# Nanobody substitutions against ribosome-binding factor A

The target was ribosome-binding factor A from the Parcubacteria group.

Target sequence: MTTRQEKVGNLIKELAAYYIETQTNRTALITVTHATVSKDLKNATIYITVLPEDKEQAVLDFVKRKRADMRNYLKKKMDTKIIPFIDLEIDLGEKNRQLIDRLSKEI

Starting nanobody, numbered sequentially along the chain: DVQLVESGGGSVQAGGSLRLSCAASGRPSSIILYAWFRQAPGKEREFVVAIGWSNGVPSYADSVKGRFTISVDNAKDTVYLQMNSLKPEDTAVYYCAAVVLDKDDGTEKDYWGLGTQVTVSS

Predicted complex (target, then binder):
């Protein structure tokens, strides 16, 4: 991975977290855990976790409907030549880690 | 409620293999993660492996990577732990755990089996 992809990914993570916070109510806890960016910098995927889990799909659908608005926010805040197209997914690895940690603490 | 029953424990010589089973009953379709933990005498219970419904890629403790394999048979609501190249330090009571998403109230609930003994002799 190049350091440029990592720097752009980290910036997108921070901006997406702020954007999502401004666009959602407090019925669910939404965390942006990381973002990945393609080699050509044209596409990015933002990964989130949602609590409680029964709101996960509704939150995901909501933030996906906001993709174009989020990209416009990124355009205003990023000083880069290319602004990637945005998609969002659930961070499945982080969800599993959170469950494992809870089980470990119960014993 | 979900009930978990472990089986397949026993005694084996170092280098041997055992296969543990954990049969889930009650509401097994609501399980979102299976895990195995183990507890050796005089030690705290420690994580061995987990597999979540979401990605199907297991997470192993470093001490068992390459030797242990978790799998799930959804038709039988059973999770398995294949333990190869067993060492005396693998001697422990092995516990199955499951995390359940309760769709009635939206909460996650954790369930544990009673454990099965694995003894590995030199």
């Amino acid at each position: 991975m190049t350091t440029r992809q990592e720097k752009v990914g980290n910036l997108i993570k921070e901006l997406a977290a702020y954007y999502i916070e401004t666009q959602t109510n407090r019925t669910a806890l939404i965390t942006v855990t990381h973002a990945t960016v393609s080699k050509d910098l044209k596409n990015a995927t933002i990964y989130i976790t949602v609590l409680p889990e029964d709101k996960e799909q509704a939150v995901l659908d909501f933030v996906k409907r906001k993709r174009a608005d989020m990209r416009n926010y990124l355009k205003k805040k990023m000083d880069t030549k290319i602004i990637p197209f945005i998609d969002l997914e659930i961070d499945l690895g982080e969800k599993n880690r959170q469950l494992i940690d809870r089980l470990s603490k119960e014993i | 409620d979900v009930q978990l029953v472990e089986s397949g424990g026993g005694s084996v010589q170092a280098g041997g293999s055992l296969r543990l089973s954990c049969a889930a009953s009650g509401r097994p379709s609501s399980i979102i993660l299976y895990a195995w933990f183990r507890q050796a005498p005089g030690k705290e219970r420690e994580f061995v492996v987990a597999i979540g419904w979401s990605n199907g890629v297991p997470s192993y403790a470093d001490s068992v990577k390459g030797r242990f394999t978790i799998s799930v048979d959804n038709a039988k609501d059973t999770v398995y732990l294949q333990m190869n190249s067993l060492k005396p330090e693998d001697t422990a009571v092995y516990y199955c755990a499951a995390v359940v998403l309760d769709k009635d109230d939206g909460t996650e609930k954790d369930y544990w089996g009673l454990g099965t003994q694995v003894t590995v002799s030199s």

All structures and binding outcomes here were predicted by modeling the interface, not measured.

## Design 1: p.Leu33Trp + p.Ala50Tyr + p.Asp110Gly

Predicted affinity decreased relative to the starting nanobody. Binder Leu33 had rested against target Asn96 and Leu99, binder Ala50 against target Ile100, and binder Asp110 had formed a salt bridge with target Arg102. The variant could not be placed reliably, so crowding by the aromatic rings was only a possible explanation.

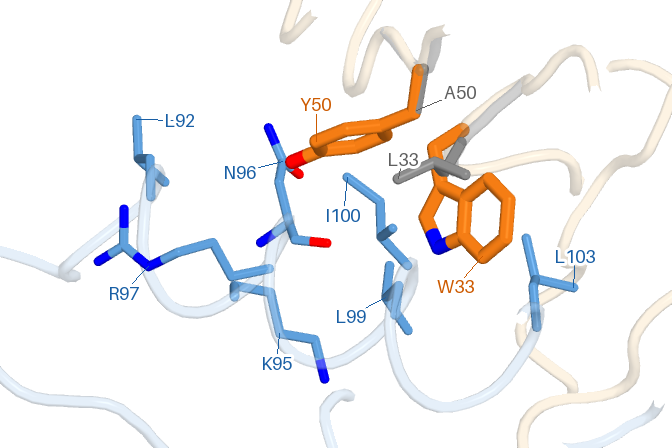
p.Leu33Trp + p.Ala50Tyr overlaid on the earlier pose, with old side chains gray, new ones orange and target residues, including Asn96, Leu99 and Ile100, blue. These views use one predicted model apiece and draw its polar contacts as dashes; a bond that most other predictions lack is treated as absent in the text.

## Design 2: p.Leu33Arg + p.Ser59Lys + p.Gly106Ala

The calculation disfavored this design and left its pose uncertain. Binder Ser59 and Gly106 had only grazed the target, whereas binder Leu33 had packed against it. A charged arginine may have been ill suited to the hydrophobic surface of target Leu99.

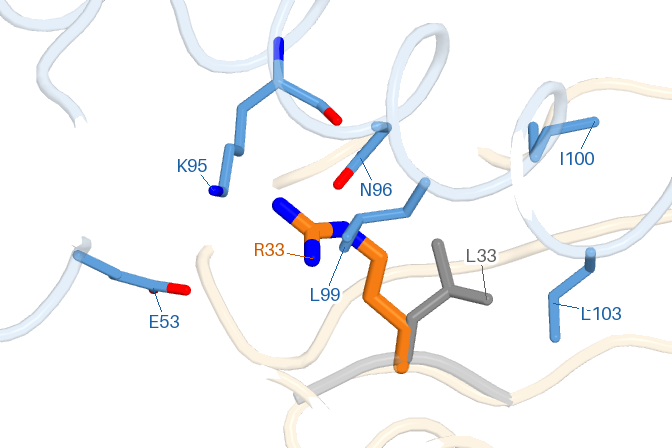
p.Leu33Arg overlaid on the earlier pose, near target Asn96 and Leu99.

## Design 3: p.Ser54Lys + p.Leu101Trp + p.Asp110Asn

Predicted affinity increased, making this the running best. In the binder's CDR3, Leu101 had scarcely reached target Glu53, but the broad tryptophan ring lay against target Pro52, Glu53 and Asp54. Binder Asn110 gave up the salt bridge to target Arg102, yet replaced a like-charge approach to target Glu106 with a hydrogen bond. Either change could have outweighed the contact lost between binder position 54 and target Leu92.

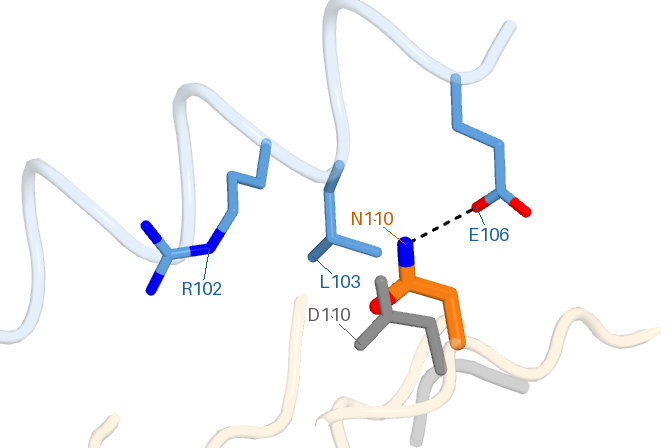
p.Asp110Asn with target Arg102, Leu103 and Glu106.

## Design 4: p.Ile32Leu

This single substitution was predicted to bind better and was carried forward. Binder Leu32, in CDR1, kept its contact with target Leu99 and also reached target Glu53. Elsewhere, binder Glu108 and Asn110 gained hydrogen bonds to target Arg102. Leucine and isoleucine differ in branching rather than size, so shape probably mattered.

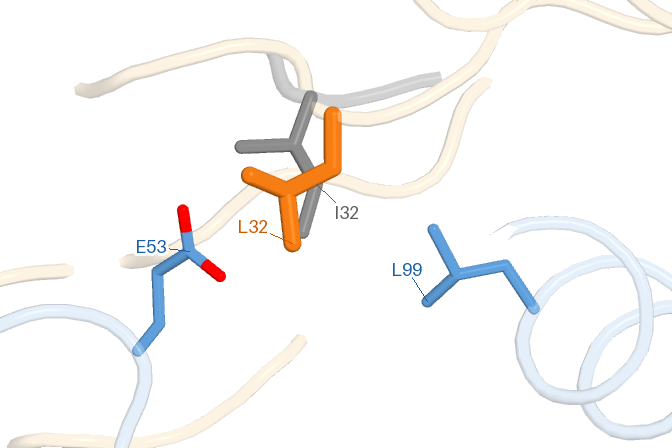
p.Ile32Leu with target Glu53 and Leu99.

## Design 5: p.Leu32Ala

Computed binding went down sharply. Alanine hardly reached target Glu53 and Leu99, and binder Trp101 also lost its packing on that glutamate. A methyl group was apparently too short to fill this space.

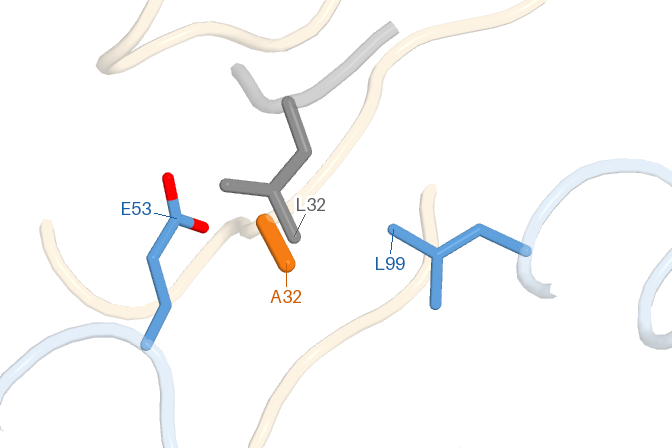
p.Leu32Ala beside target Glu53 and Leu99.

## Design 6: p.Glu108Gly + p.Lys109Arg + p.Asn110Ser

Predicted affinity was much lower than for the running best. Binder Gly108 retained a backbone hydrogen bond to target Arg102 but lost the salt bridge and packing. Binder Ser110 kept only the hydrogen bond to target Glu106, while binder position 109 stayed marginal. The smaller residues probably left too much of the target helix uncovered.

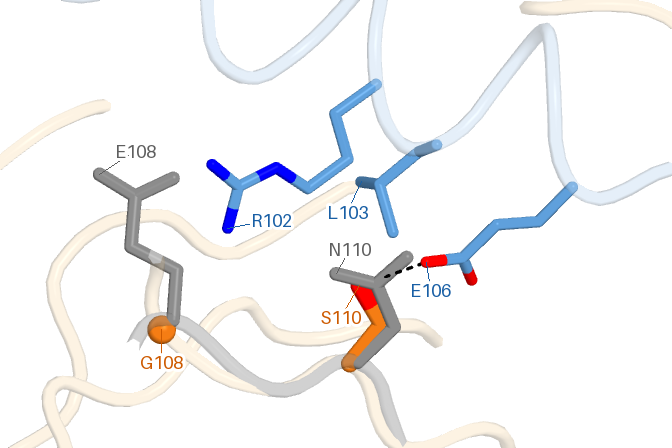
p.Glu108Gly + p.Asn110Ser near target Arg102, Leu103 and Glu106, with the old binder overlaid on the new pose.

## Design 7: p.Leu32Gln + p.Asn55Tyr + p.Glu108Asp

This combination was predicted to bind worse. The polar binder Gln32 no longer packed against target Leu99, and binder Tyr55 lost the asparagine's contact with target Leu92. Binder Asp108 preserved the salt bridge to target Arg102, although binder Asn110 lost hold of that arginine. Reduced packing was a plausible cause.

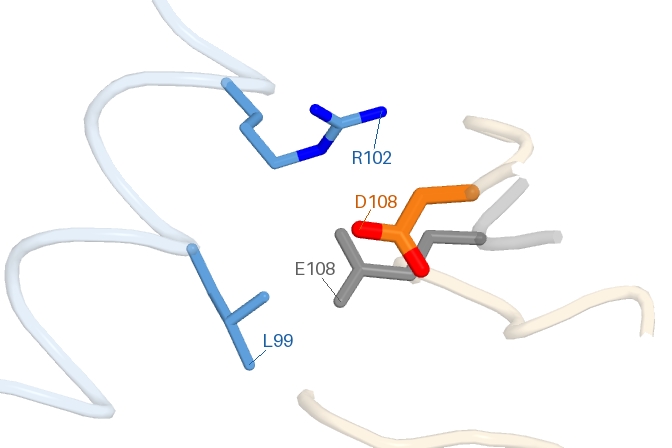
p.Glu108Asp with target Leu99 and Arg102.

## Design 8: p.Gly52Lys + p.Val57Thr + p.Ser59Gly

The calculation strongly disfavored these CDR2 substitutions. Binder Val57 had made a backbone hydrogen bond to target Asn96, which binder Gly52 lightly brushed. There may have been no room for lysine, but no dependable pose emerged to confirm that.

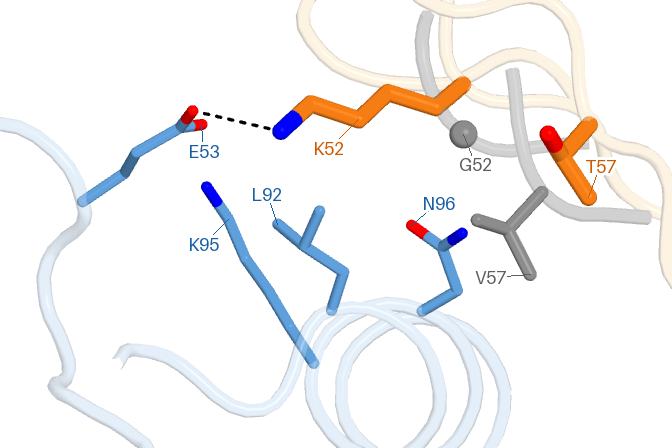
p.Gly52Lys + p.Val57Thr near target Leu92, Lys95 and Asn96.

## Design 9: p.Leu33Thr + p.Ala98Arg + p.Asn110Leu

Predicted affinity decreased steeply, and the binder's placement was unresolved. A leucine side chain could not reproduce binder Asn110's hydrogen bonds to target Arg102 and Glu106. Shortening binder Leu33 or introducing arginine near target Leu103 may also have contributed.

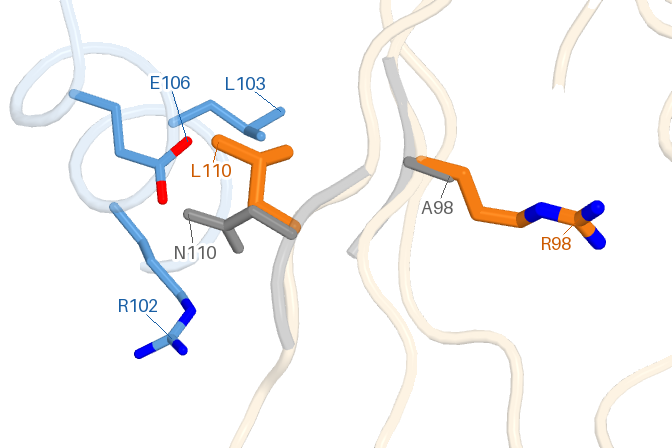
p.Ala98Arg + p.Asn110Leu overlaid on the earlier pose, with target Arg102, Leu103 and Glu106.

## Design 10: p.Asp105Glu

Computed binding was essentially unchanged, and design 4 remained the running best. Neither acidic residue contacted the target consistently. Binder Glu108 lost its salt bridge to target Arg102, suggesting that this charge pair alone was not decisive.

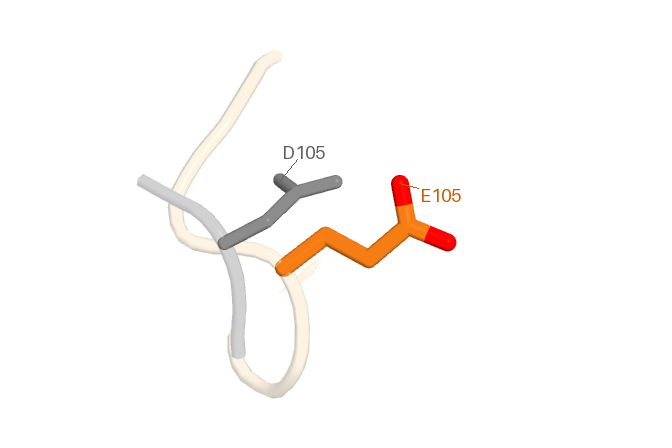
p.Asp105Glu, with no target residue close enough to draw.

## Design 11: p.Leu33Asn + p.Val57Gln + p.Lys109Trp

This design was predicted to bind far worse and yielded no trustworthy pose. Replacing binder Leu33 with polar asparagine may have sacrificed hydrophobic packing on target Leu99, though its effect could not be separated from the other substitutions.

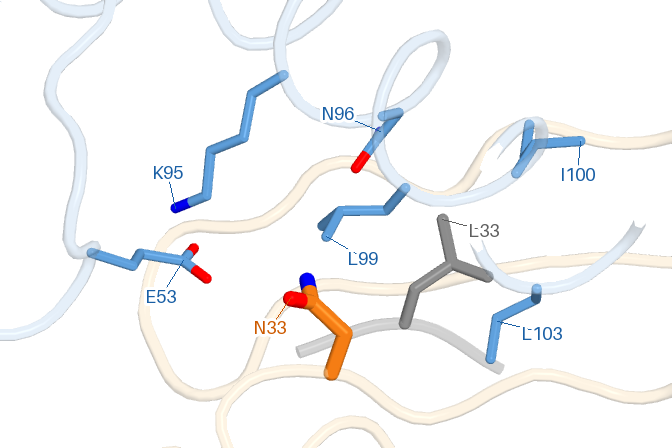
p.Leu33Asn near target Asn96, Leu99 and Ile100.

## Design 12: p.Asn55Gly + p.Gly56Leu + p.Val57Ile

The calculation favored this design, which became the running best. Binder Ile57 packed against target Leu92 as binder Gly55 largely withdrew from it, and binder Leu56 made no lasting contact. Binder Lys54 now also met that leucine and formed a salt bridge with target Glu56. These gains apparently outweighed the hydrogen bonds lost to target Asn96 and Arg102.

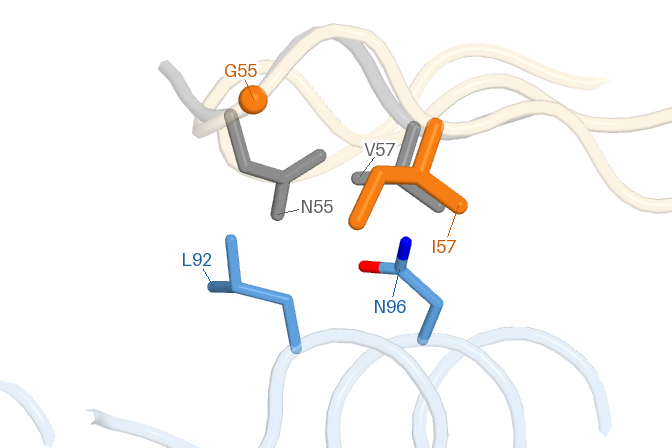
p.Asn55Gly + p.Val57Ile with target Leu92 and Asn96.

## Design 13: p.Lys54Tyr + p.Glu108Gln + p.Asn110Lys

Predicted affinity was far lower. The substitutions removed the binder charges that had paired with target Glu56 and Arg102, and put a lysine where that arginine might repel it. Without a reliable pose, this electrostatic explanation remained an inference.

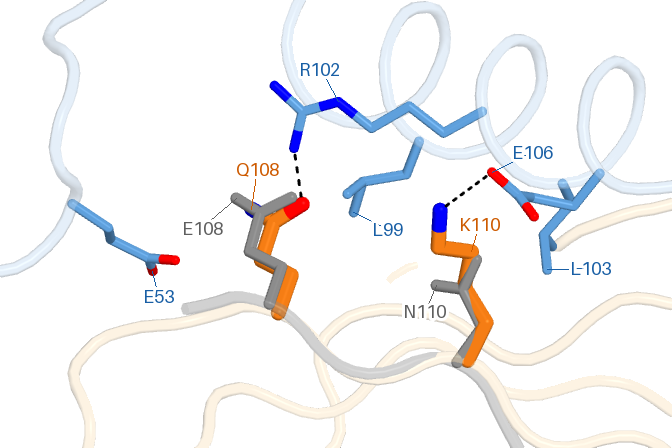
p.Glu108Gln + p.Asn110Lys near target Arg102, Leu103 and Glu106.

## Design 14: p.Leu32Val + p.Ile57Lys + p.Ala98Leu

Computed binding went down markedly, and the new contacts could not be established. Binder Leu32 had spanned target Glu53 and Leu99, while binder Ile57 had leaned on target Leu92. Shorter valine and charged lysine may have weakened those respective contacts.

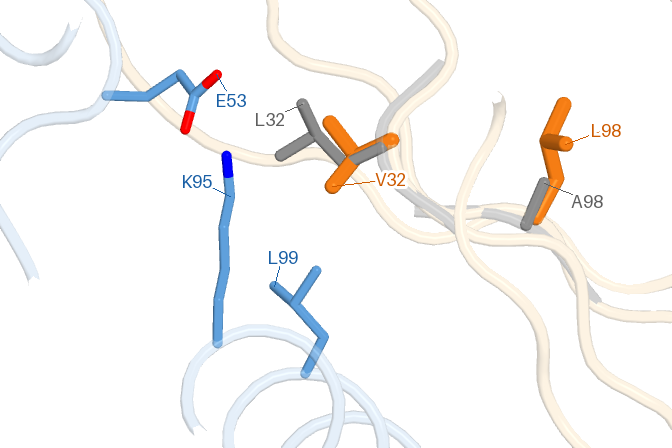
p.Leu32Val + p.Ala98Leu overlaid on the earlier pose, with target Glu53, Lys95 and Leu99.

## Design 15: p.Leu33Ala + p.Ile57Arg + p.Ala97Leu

This set was heavily disfavored by the calculation, with no convincing pose. Trimming binder Leu33 probably cost packing on target Asn96, Leu99 and Ile100. Binder Ala97 had already touched target Leu103, so leucine may have crowded it, while arginine brought charge toward target Leu92.

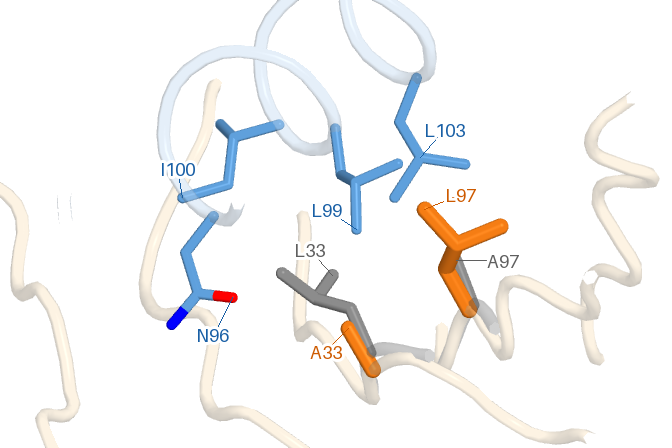
p.Leu33Ala + p.Ala97Leu overlaid on the earlier pose, with target Leu99, Ile100 and Leu103.

## Design 16: p.Leu33Ile + p.Ala35Ser + p.Gly55Arg

Predicted affinity decreased greatly. Yet binder Ile33 kept the same target partners, binder Ser35 still skimmed target Leu103, and binder Arg55 gained a salt bridge to target Glu89 and packing on target Leu92. The contacts did not explain the result.

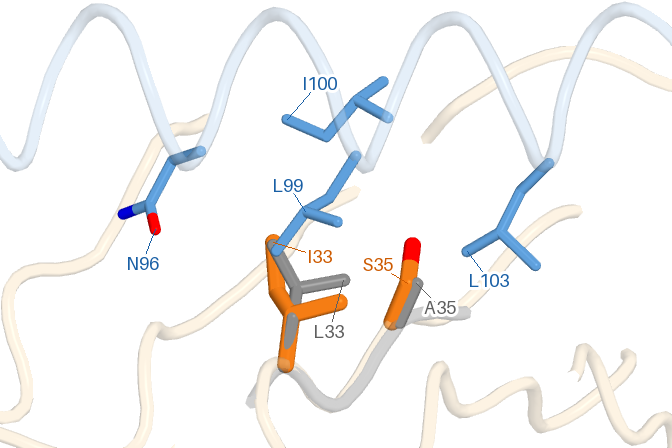
p.Leu33Ile + p.Ala35Ser with target Asn96, Leu99, Ile100 and Leu103.

## Design 17: p.Tyr34Val + p.Val99Ala + p.Asp105Glu

Computed binding went up over design 12, and all three substitutions were kept. Binder positions 34 and 105 had no persistent target contact before or after, and binder Ala99 gave up most of valine's packing on target Leu99 and Leu103. Binder Trp101 regained packing on target Pro52, perhaps through a loop adjustment, but the contacts explained the gain only partly.

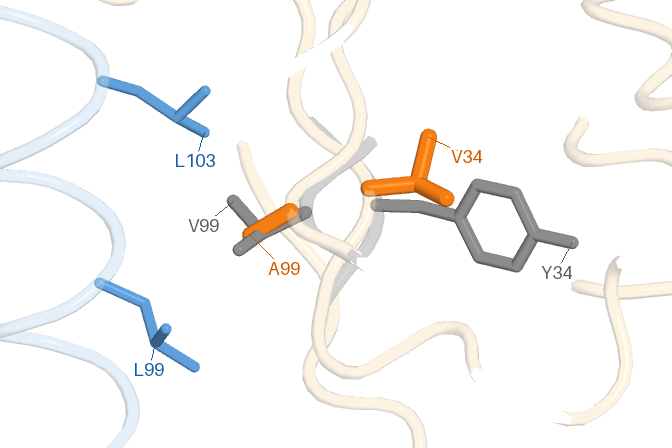
p.Tyr34Val + p.Val99Ala with target Leu99 and Leu103.

## The final design

Design 17 was the overall best, with far higher predicted affinity than the start and a confidently modeled interface. It combined the substitutions of designs 3, 4, 12 and 17.

Final sequence: DVQLVESGGGSVQAGGSLRLSCAASGRPSSILLVAWFRQAPGKEREFVVAIGWKGLIPSYADSVKGRFTISVDNAKDTVYLQMNSLKPEDTAVYYCAAAVWDKDEGTEKNYWGLGTQVTVSS

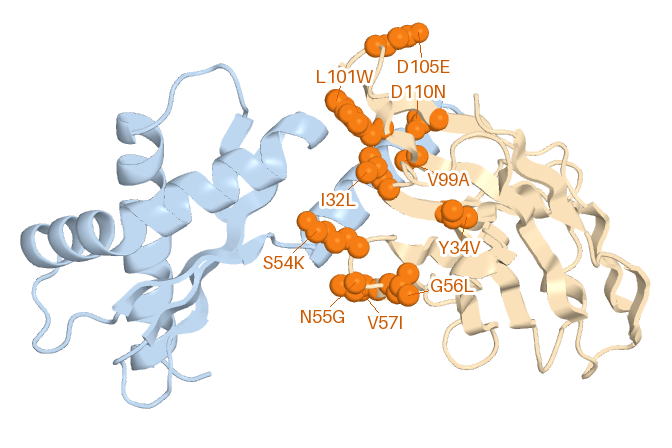
The final complex, with the target pale blue, the binder pale orange and side chains that differ from the start as orange spheres.

## What this target wanted from a binder

The predictions favored hydrophobic cover along target Leu92, Leu99, Ile100, Leu103 and Ile107. The binder supplied it through Leu32, Leu33 and Ile57, the small Ala50 and Ala97, and the framework aromatics Phe37, Phe47 and Trp112. Only leucine at binder position 32 was isolated as an improvement.

Around that core, the favored designs placed a large aromatic, binder Trp101, against target Pro52 through Asp54, and a neutral hydrogen-bonding group, binder Asn110, beside target Glu106. Binder Lys54 and Glu108 offered complementary charges to target Glu56 and Arg102, respectively.

The predictions argued against shortening binder Leu32. They also disfavored every design that replaced binder Leu33 or Glu108, put a charge at binder position 57, or enlarged binder Ala50, Ala97 or Ala98, although those changes always came with other substitutions.